Fitting a nanobody to a colicin D immunity protein domain

How does a small binder grip a surface that mixes charged side chains with exposed rings? On this bacterial target, a colicin D immunity protein domain-containing protein, acidic helices run beside loops bearing tyrosine, phenylalanine and proline. A nanobody has to balance charge pairing, hydrogen bonding and nonpolar packing within that one site. Every structure and every effect on binding described here is computed, and none is measured.

The target sequence is: MTKREQLYYLLEAFKRGEYDIPTFCEAYQDVFYPDIPYDELTHSELAVFDALGEVVARFSPHEDDFKACPGFYRTAKEIEAAIQKASSDLSKQS

The starting nanobody is: QVQLQESGGGLVQAGGSLRLSCAASGSDIGDDPVGWYRQAPGKQREFVAISYDGKIVYAGSVKGRFTISRDNAKNTVYLQMNSLEPEDTAVYYCNVIVNHRQYWGQGTQVTVSA

Co-folded model of the target and the binder:
Amino acid sequence: MTKREQLYYLLEAFKRGEYDIPTFCEAYQDVFYPDIPYDELTHSELAVFDALGEVVARFSPHEDDFKACPGFYRTAKEIEAAIQKASSDLSKQS
Amino acid sequence: QVQLQESGGGLVQAGGSLRLSCAASGSDIGDDPVGWYRQAPGKQREFVAISYDGKIVYAGSVKGRFTISRDNAKNTVYLQMNSLEPEDTAVYYCNVIVNHRQYWGQGTQVTVSA
């Protein structure tokens, strides 16, 4: 499976309810980073996946984190919104 | 690939001080976000401190006693812990985010005796 195929699989598997937010975030980071698949993705795809990666990197399931520092940590609801936005943006690139 | 190694933990009496180190290898930390967290047995993990974008935030329970710092020449993050109390007893973990990926150390034990 190419990294591109794995990234699209993760988005679809999340939509099917196969991943919770913490599991999705870990899997996403393992696929997309640190060796970003520049040769497999268009510039537009890279922008979408990198934007999602920034949000995923700041995810915390811990209330004290995002209460202490809301300008940095991202909640599960924010991750879900970012995943939906990424899927929408990618579907517009057909 | 970034690897983190914490050190500097140990046994100390209440009122004492310890300095924890988190040495990074595989990439330079630079100004990347760095944080310290702790977990005591049977308790939920706690936020301790974070340094990011020129800002530093501490948990209320440690503010004024703990100080996060960095030495980029040594690629190392520190947590200076003063006025230690038994409630500070925990395994302490460092974390960095490099290129949007989180990296965690294995932890160092801090035990504060009454």

Residues are numbered sequentially along each chain, without an antibody numbering scheme. Replacements are always in the binder, and each variant is compared with its parent, the best design so far.

At the start, the binder's CDR3 lies against target Q29, D30, Y33 and the helix around A57. Its CDR1 and CDR2 meet the target loop carrying C69 and F72, while framework residues Y37, R45 and F47 reach target H62, D64, D65, A68 and Y73.

True or false: is the P33I/R101Y variant predicted to bind less tightly than its parent? True, it is. In CDR1, isoleucine touches target F72 just as proline did. In CDR3, tyrosine gives up the arginine's salt bridge to target D30, keeps target Y33 and adds target Q29 and P34. The framework gains a hydrogen bond to target H62 but loses one to target D64. This pair alone cannot show which replacement is responsible.

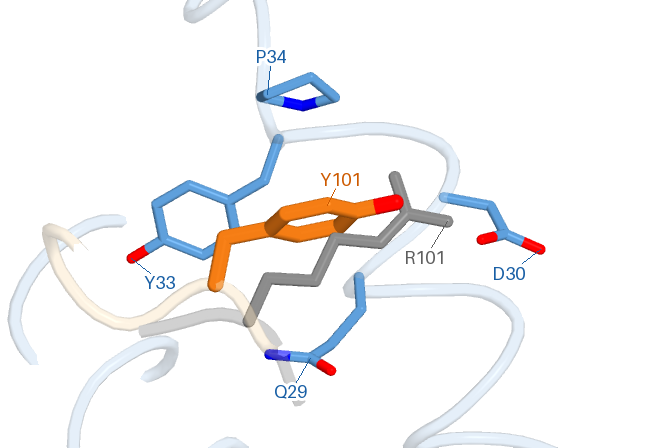
R101Y is shown near target Q29, D30, Y33 and P34, with the old side chain gray, the new one orange and the target's residues blue. Here and below, any dashes link polar atoms that lie close in one sampled model; the text goes by what most predictions agree on, which may be fewer bonds.

Does D53Y/V57T weaken the interaction? Yes, the predicted weakening is large. Both positions lie at the edge of CDR2, where D53 grazes target R58 and V57 grazes target A68 and C69. The variant has no reliable placement on the target. Removing a negative charge near an arginine could matter, as could adding a hydroxyl beside nonpolar residues, but such faint contacts explain little.

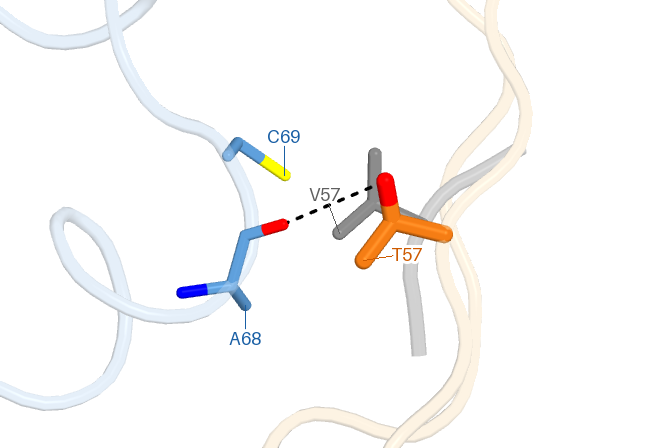
V57T is shown with target A68 and C69.

Is Y52N a gain, a loss or neutral for binding? It is a large predicted loss. The CDR2 tyrosine rests against target C69 and F72, and with asparagine the model cannot settle on a complex. A short polar amide probably cannot cover this nonpolar patch as a ring does.

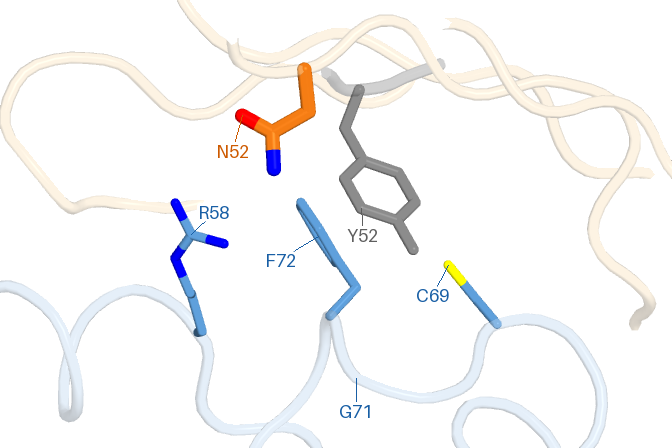
Y52N is shown with target R58, C69, G71 and F72.

Does D28T/I56E/H100R make the binder stickier? No, it is computed to be less sticky. Positions 28 in CDR1 and 56 in CDR2 make no lasting contact before or after. In CDR3, arginine forms salt bridges to target D50 and E54, but loses the backbone hydrogen bond to target Q29 and the packing on target G53. That may be a poor trade, although the other two replacements could also act indirectly.

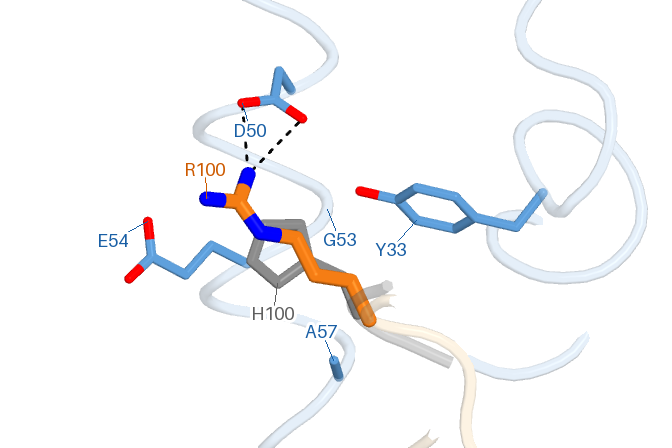
H100R is shown with target Y33, D50, G53, E54 and A57.

How does I50F alter recognition of the target? Predicted recognition worsens sharply. The CDR2 isoleucine fits against target C69, F72 and Y73, whereas the variant yields no dependable binding arrangement. With the neighbors it has in this parent, a larger, rigid ring may be hard to accommodate.

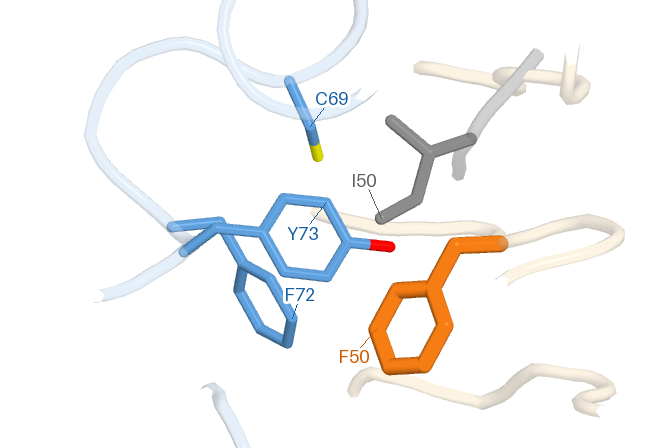
I50F is shown with target C69, F72 and Y73.

Say we introduce P33I alone: gain, loss or no real change? The prediction is a large loss. Proline packs against target F72 and restrains the CDR1 backbone, and either role may explain why no convincing complex forms without it. The earlier P33I/R101Y variant suffered less, which suggests that its tyrosine partly compensated.

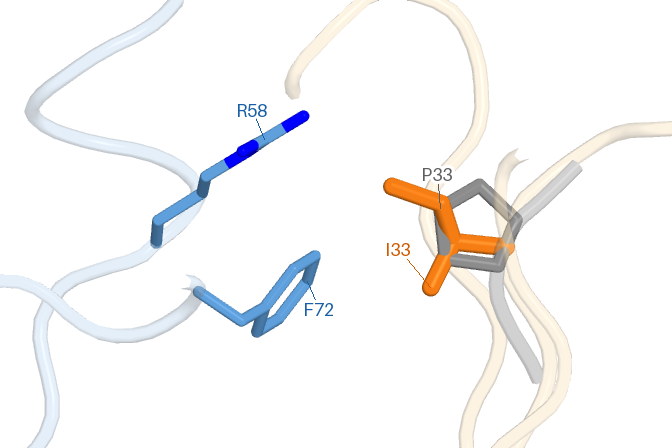
P33I is shown with target R58 and F72.

True or false: is Q102E expected to bind less tightly than the parent? True, and by a wide margin. The CDR3 glutamine hydrogen-bonds to the backbone of target A57, while the variant cannot be placed with confidence. Glutamate has nearly the same shape but no side-chain hydrogen to donate, and its negative charge is probably unwelcome on an acidic target.

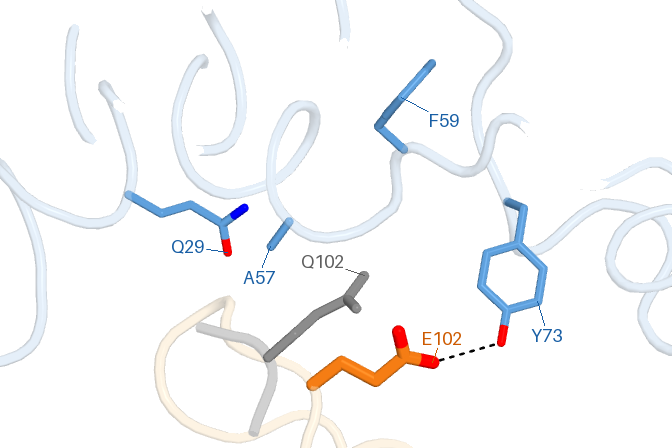
Q102E is shown with target Q29, A57, F59 and Y73.

Does R101F weaken the interaction? No, the modelled interaction tightens. The salt bridge from this CDR3 position to target D30 disappears, and the phenylalanine lies against target Q29 as well as Y33. Exposed ion pairs compete with water, so covering this surface with a flat ring is plausibly worth more. R101F is carried forward in the new parent.

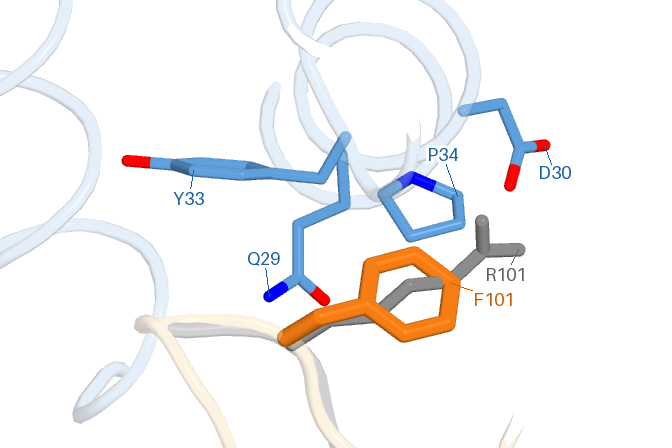
R101F is shown with target Q29, D30, Y33 and P34.

Is V57I/F101Y/Y103E a gain, a loss or neutral? It is a predicted loss. Isoleucine keeps the valine's contact with target C69, and tyrosine keeps the phenylalanine's contacts with target Q29 and Y33. Glutamate at 103 in CDR3 drops a faint contact with target P34, and binder I50 slips off target Y73. These small differences do not single out a cause.

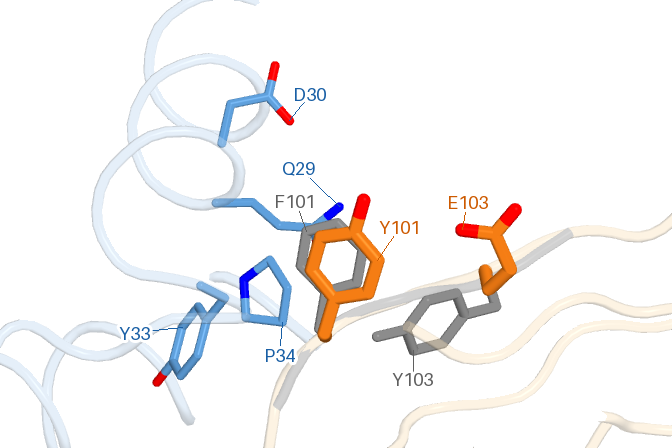
F101Y and Y103E are shown with target Q29, D30, Y33 and P34.

Does Y52W/H100N/Q102K make the binder stickier? Yes, it is predicted to be stickier. Tryptophan offers a broader ring to target C69 and F72. Asparagine keeps the hydrogen bonds that histidine makes in this parent to target Q29 and Y33, loses the one to target D50, and adds packing on target A57. Lysine donates hydrogen bonds to the backbone of both target A57 and F59, where glutamine reached only A57. Any of these could help, and all three pass into the new parent.

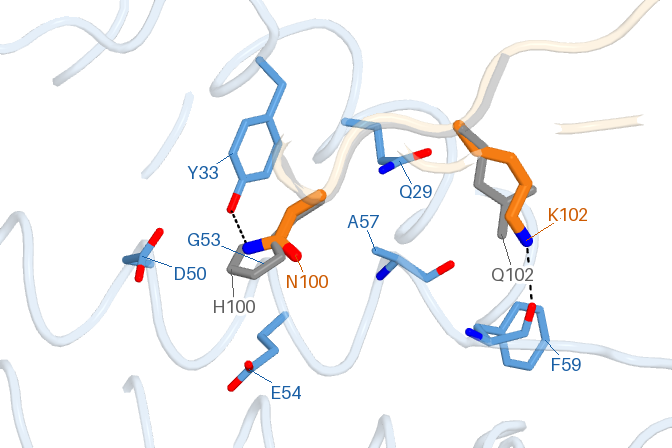
H100N and Q102K are shown with target Q29, Y33, D50, G53, E54, A57 and F59.

How does I50F/V57F alter recognition? Predicted recognition improves. F50 keeps target C69 and F72 while releasing target Y73, and F57 extends from target C69 onto P70. Binder F47 also reaches target C69, as binder W52 moves off it. The rings appear to share out the target loop in a new way. I50F alone was very costly earlier, so its effect probably depends on its neighbors, perhaps F57 or W52. Both replacements are kept.

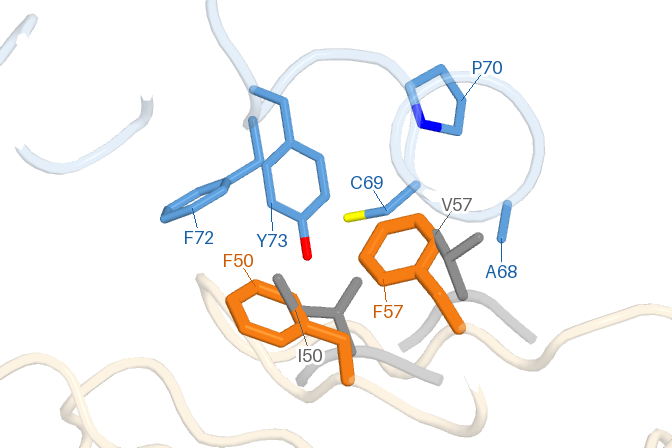
I50F and V57F are shown with target A68, C69, P70, F72 and Y73.

Say we make F101I: gain, loss or no real change? A large loss is predicted. In this parent the phenylalanine spans target Q29, Y33 and P34. Isoleucine reaches only the last two, and the backbone of binder K102 loses its hydrogen bond to target Q29. A side chain that branches close to the backbone may both cover less and disturb the loop.

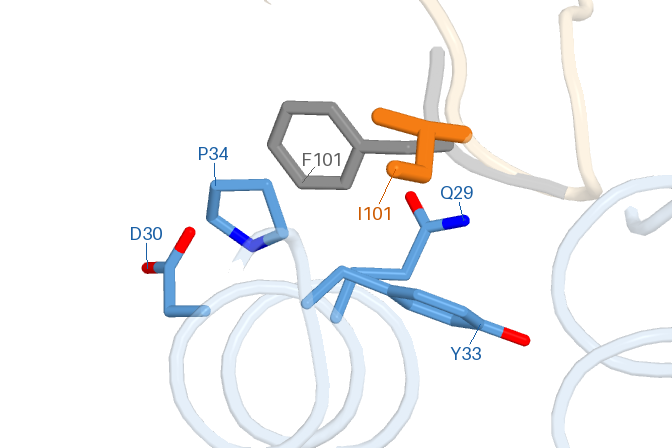
F101I is shown with target Q29, D30, Y33 and P34.

True or false: is F50I/F57Y predicted to bind less tightly than the parent? True, much less tightly. Isoleucine regains target Y73, and tyrosine adds target A68 to C69 and P70. Farther away, however, binder R45 loses target H62 and its salt bridge to target D65, and the backbone of binder F47 loses its hydrogen bond to target D64. The local gains seem to come at the framework's expense, though neither replacement can be blamed alone.

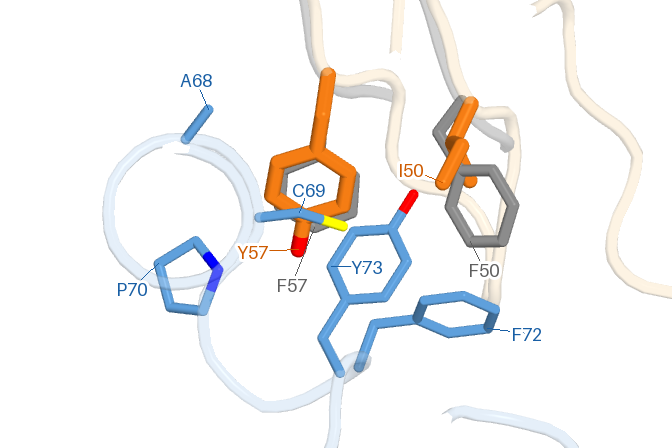
F57Y and F50I are shown with target A68, C69, P70, F72 and Y73.

Does F101L weaken the interaction? Yes, it is computed to weaken it, though less than F101I does. Leucine touches the same target residues as phenylalanine, Q29, Y33 and P34, yet the backbone bond from binder K102 to target Q29 is again lost. Nonpolar character alone appears insufficient, and a flat ring may seat CDR3 better.

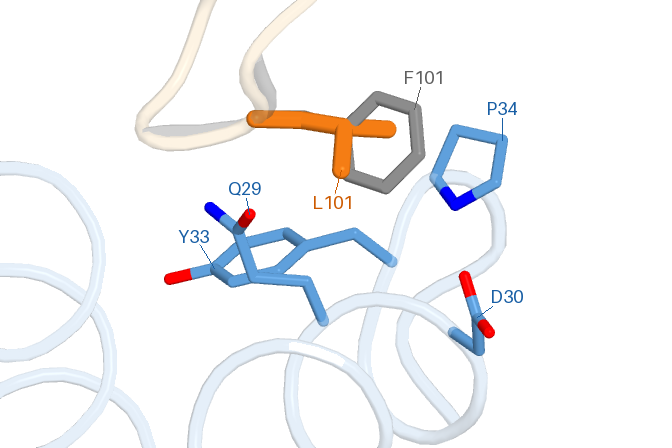
F101L is shown with target Q29, D30, Y33 and P34.

Is F57G/F101M a gain, a loss or neutral? It is a large predicted loss. One ring is taken from target C69 and P70, and the other, on target Q29, Y33 and P34, gives way to a flexible chain. No trustworthy complex results, and the damage could come from either patch.

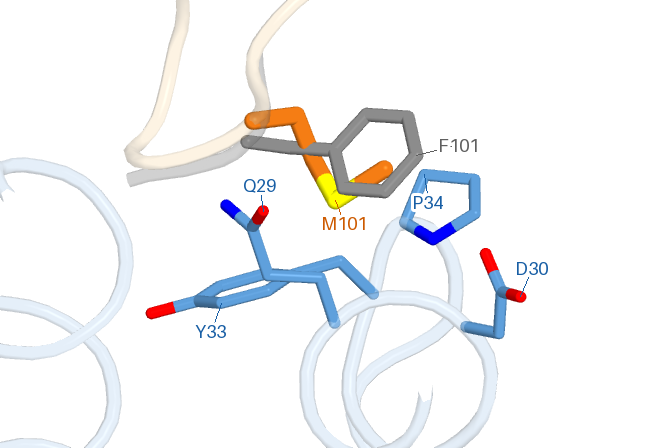
F101M is shown with target Q29, D30, Y33 and P34.

Does Y58K make the binder stickier? No, it is predicted to be about equally sticky. Tyrosine and lysine at this CDR2 position both only brush target A68, which probably explains why such different chemistry matters so little. The parent keeps Y58.

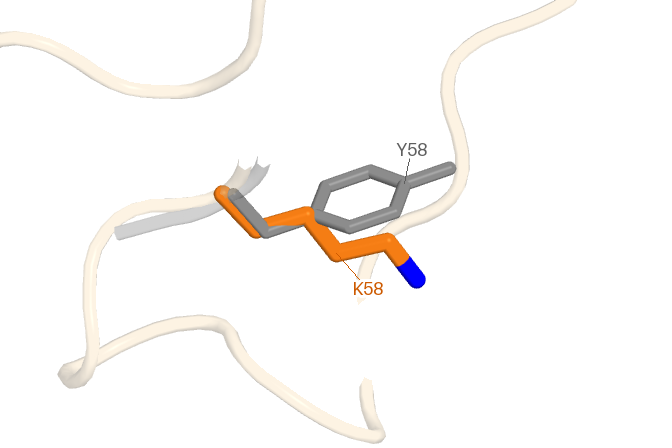
Y58K is shown with no target residue close enough to be drawn.

How does F57G alone alter recognition? Predicted recognition deteriorates greatly, and the binder has no well-defined position on the target. Glycine removes the ring covering target C69 and P70 and may also loosen CDR2. This replacement is enough to account for the F57G/F101M result, which therefore says little about methionine.

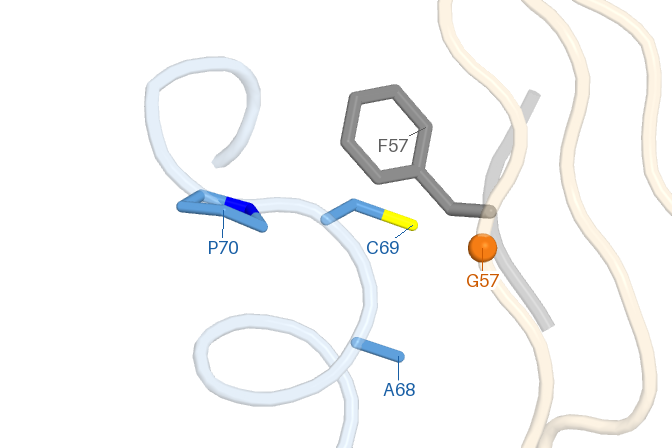
F57G is shown with target A68, C69 and P70.

Say we introduce F101N/K102N: gain, loss or no real change? The model gives a large loss and no reliable complex. Asparagine probably lacks both the phenylalanine's surface for covering target Y33 and P34 and the lysine's reach to the backbone of target F59. The two effects cannot be separated here.

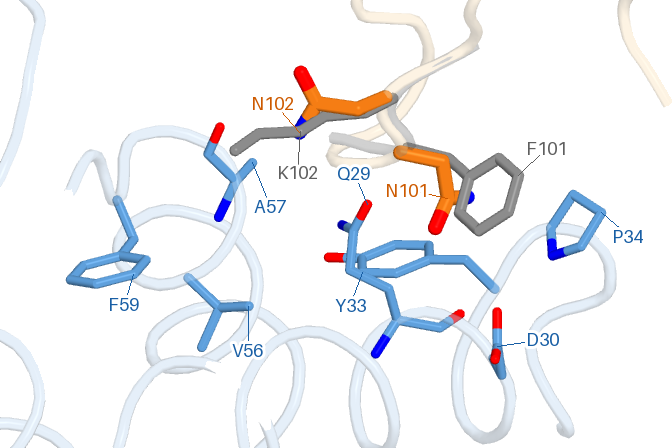
K102N and F101N are shown with the variant laid onto the earlier design's pose, near target Q29, D30, Y33, P34, V56, A57 and F59.

True or false: is W52Y/N100Y/F101R expected to bind less tightly than the parent? True, far less tightly. Y52 keeps target F72 but exchanges target G71 for C69. Y100 packs much as asparagine did, without the hydrogen bond to target Y33. R101 restores the salt bridge to target D30 while leaving target Q29 and P34, and binder K102 loses its backbone bond to target Q29 and its packing on target A57. The result agrees with the earlier preference for phenylalanine over arginine, though all three replacements may contribute.

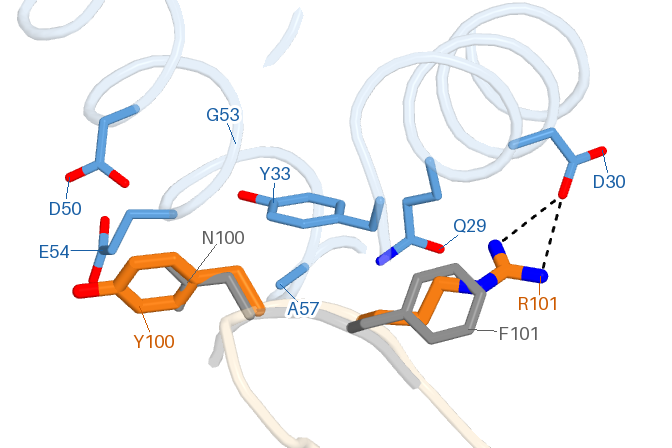
N100Y and F101R are shown with target Q29, D30, Y33, D50, G53, E54 and A57.

The best design overall carries I50F/Y52W/V57F/H100N/R101F/Q102K. It is predicted to bind far better than the starting nanobody, and its interface is modelled with confidence.

Its sequence is: QVQLQESGGGLVQAGGSLRLSCAASGSDIGDDPVGWYRQAPGKQREFVAFSWDGKIFYAGSVKGRFTISRDNAKNTVYLQMNSLEPEDTAVYYCNVIVNNFKYWGQGTQVTVSA

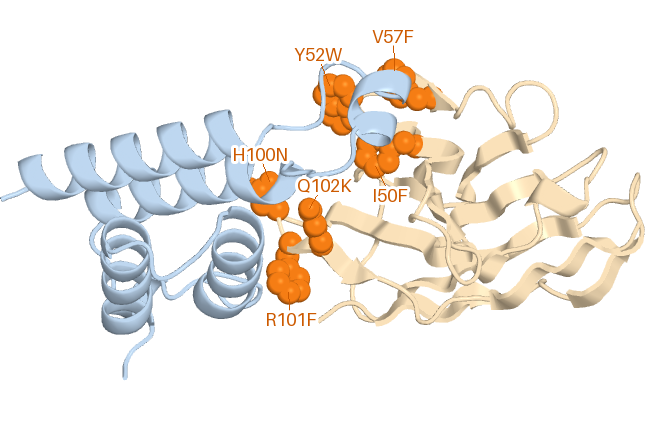
The whole final complex is shown with the target pale blue, the binder pale orange and the side chains that differ from the start as orange spheres.

What, then, does this target want from a binder? The predictions favor aromatic cover on two patches. Over the target loop from C69 to F72, they favor binder F50, W52 and F57 as a group, with P33 and I97 also resting on target F72. Over target Q29, Y33 and P34, they favor phenylalanine at binder position 101, ahead of arginine, leucine and isoleucine.

Beside that ring, the favored design has a compact polar residue at 100 that hydrogen-bonds to target Y33, and a long donor at 102 that reaches the target backbone at F59, although N100 and K102 were only introduced together with W52. It also retains the framework links from binder Y37 to target Y73, R45 to target D65, and the F47 backbone to target D64. Binder position 58 tolerates lysine.

The predictions argue against isoleucine at 33, asparagine at 52, glycine at 57, glutamate at 102, and phenylalanine at 50 without supporting changes nearby. Although the site is acidic, no variant that adds a salt bridge at 100 or 101 comes out ahead, so close packing and preserved backbone hydrogen bonds appear to be the better guide.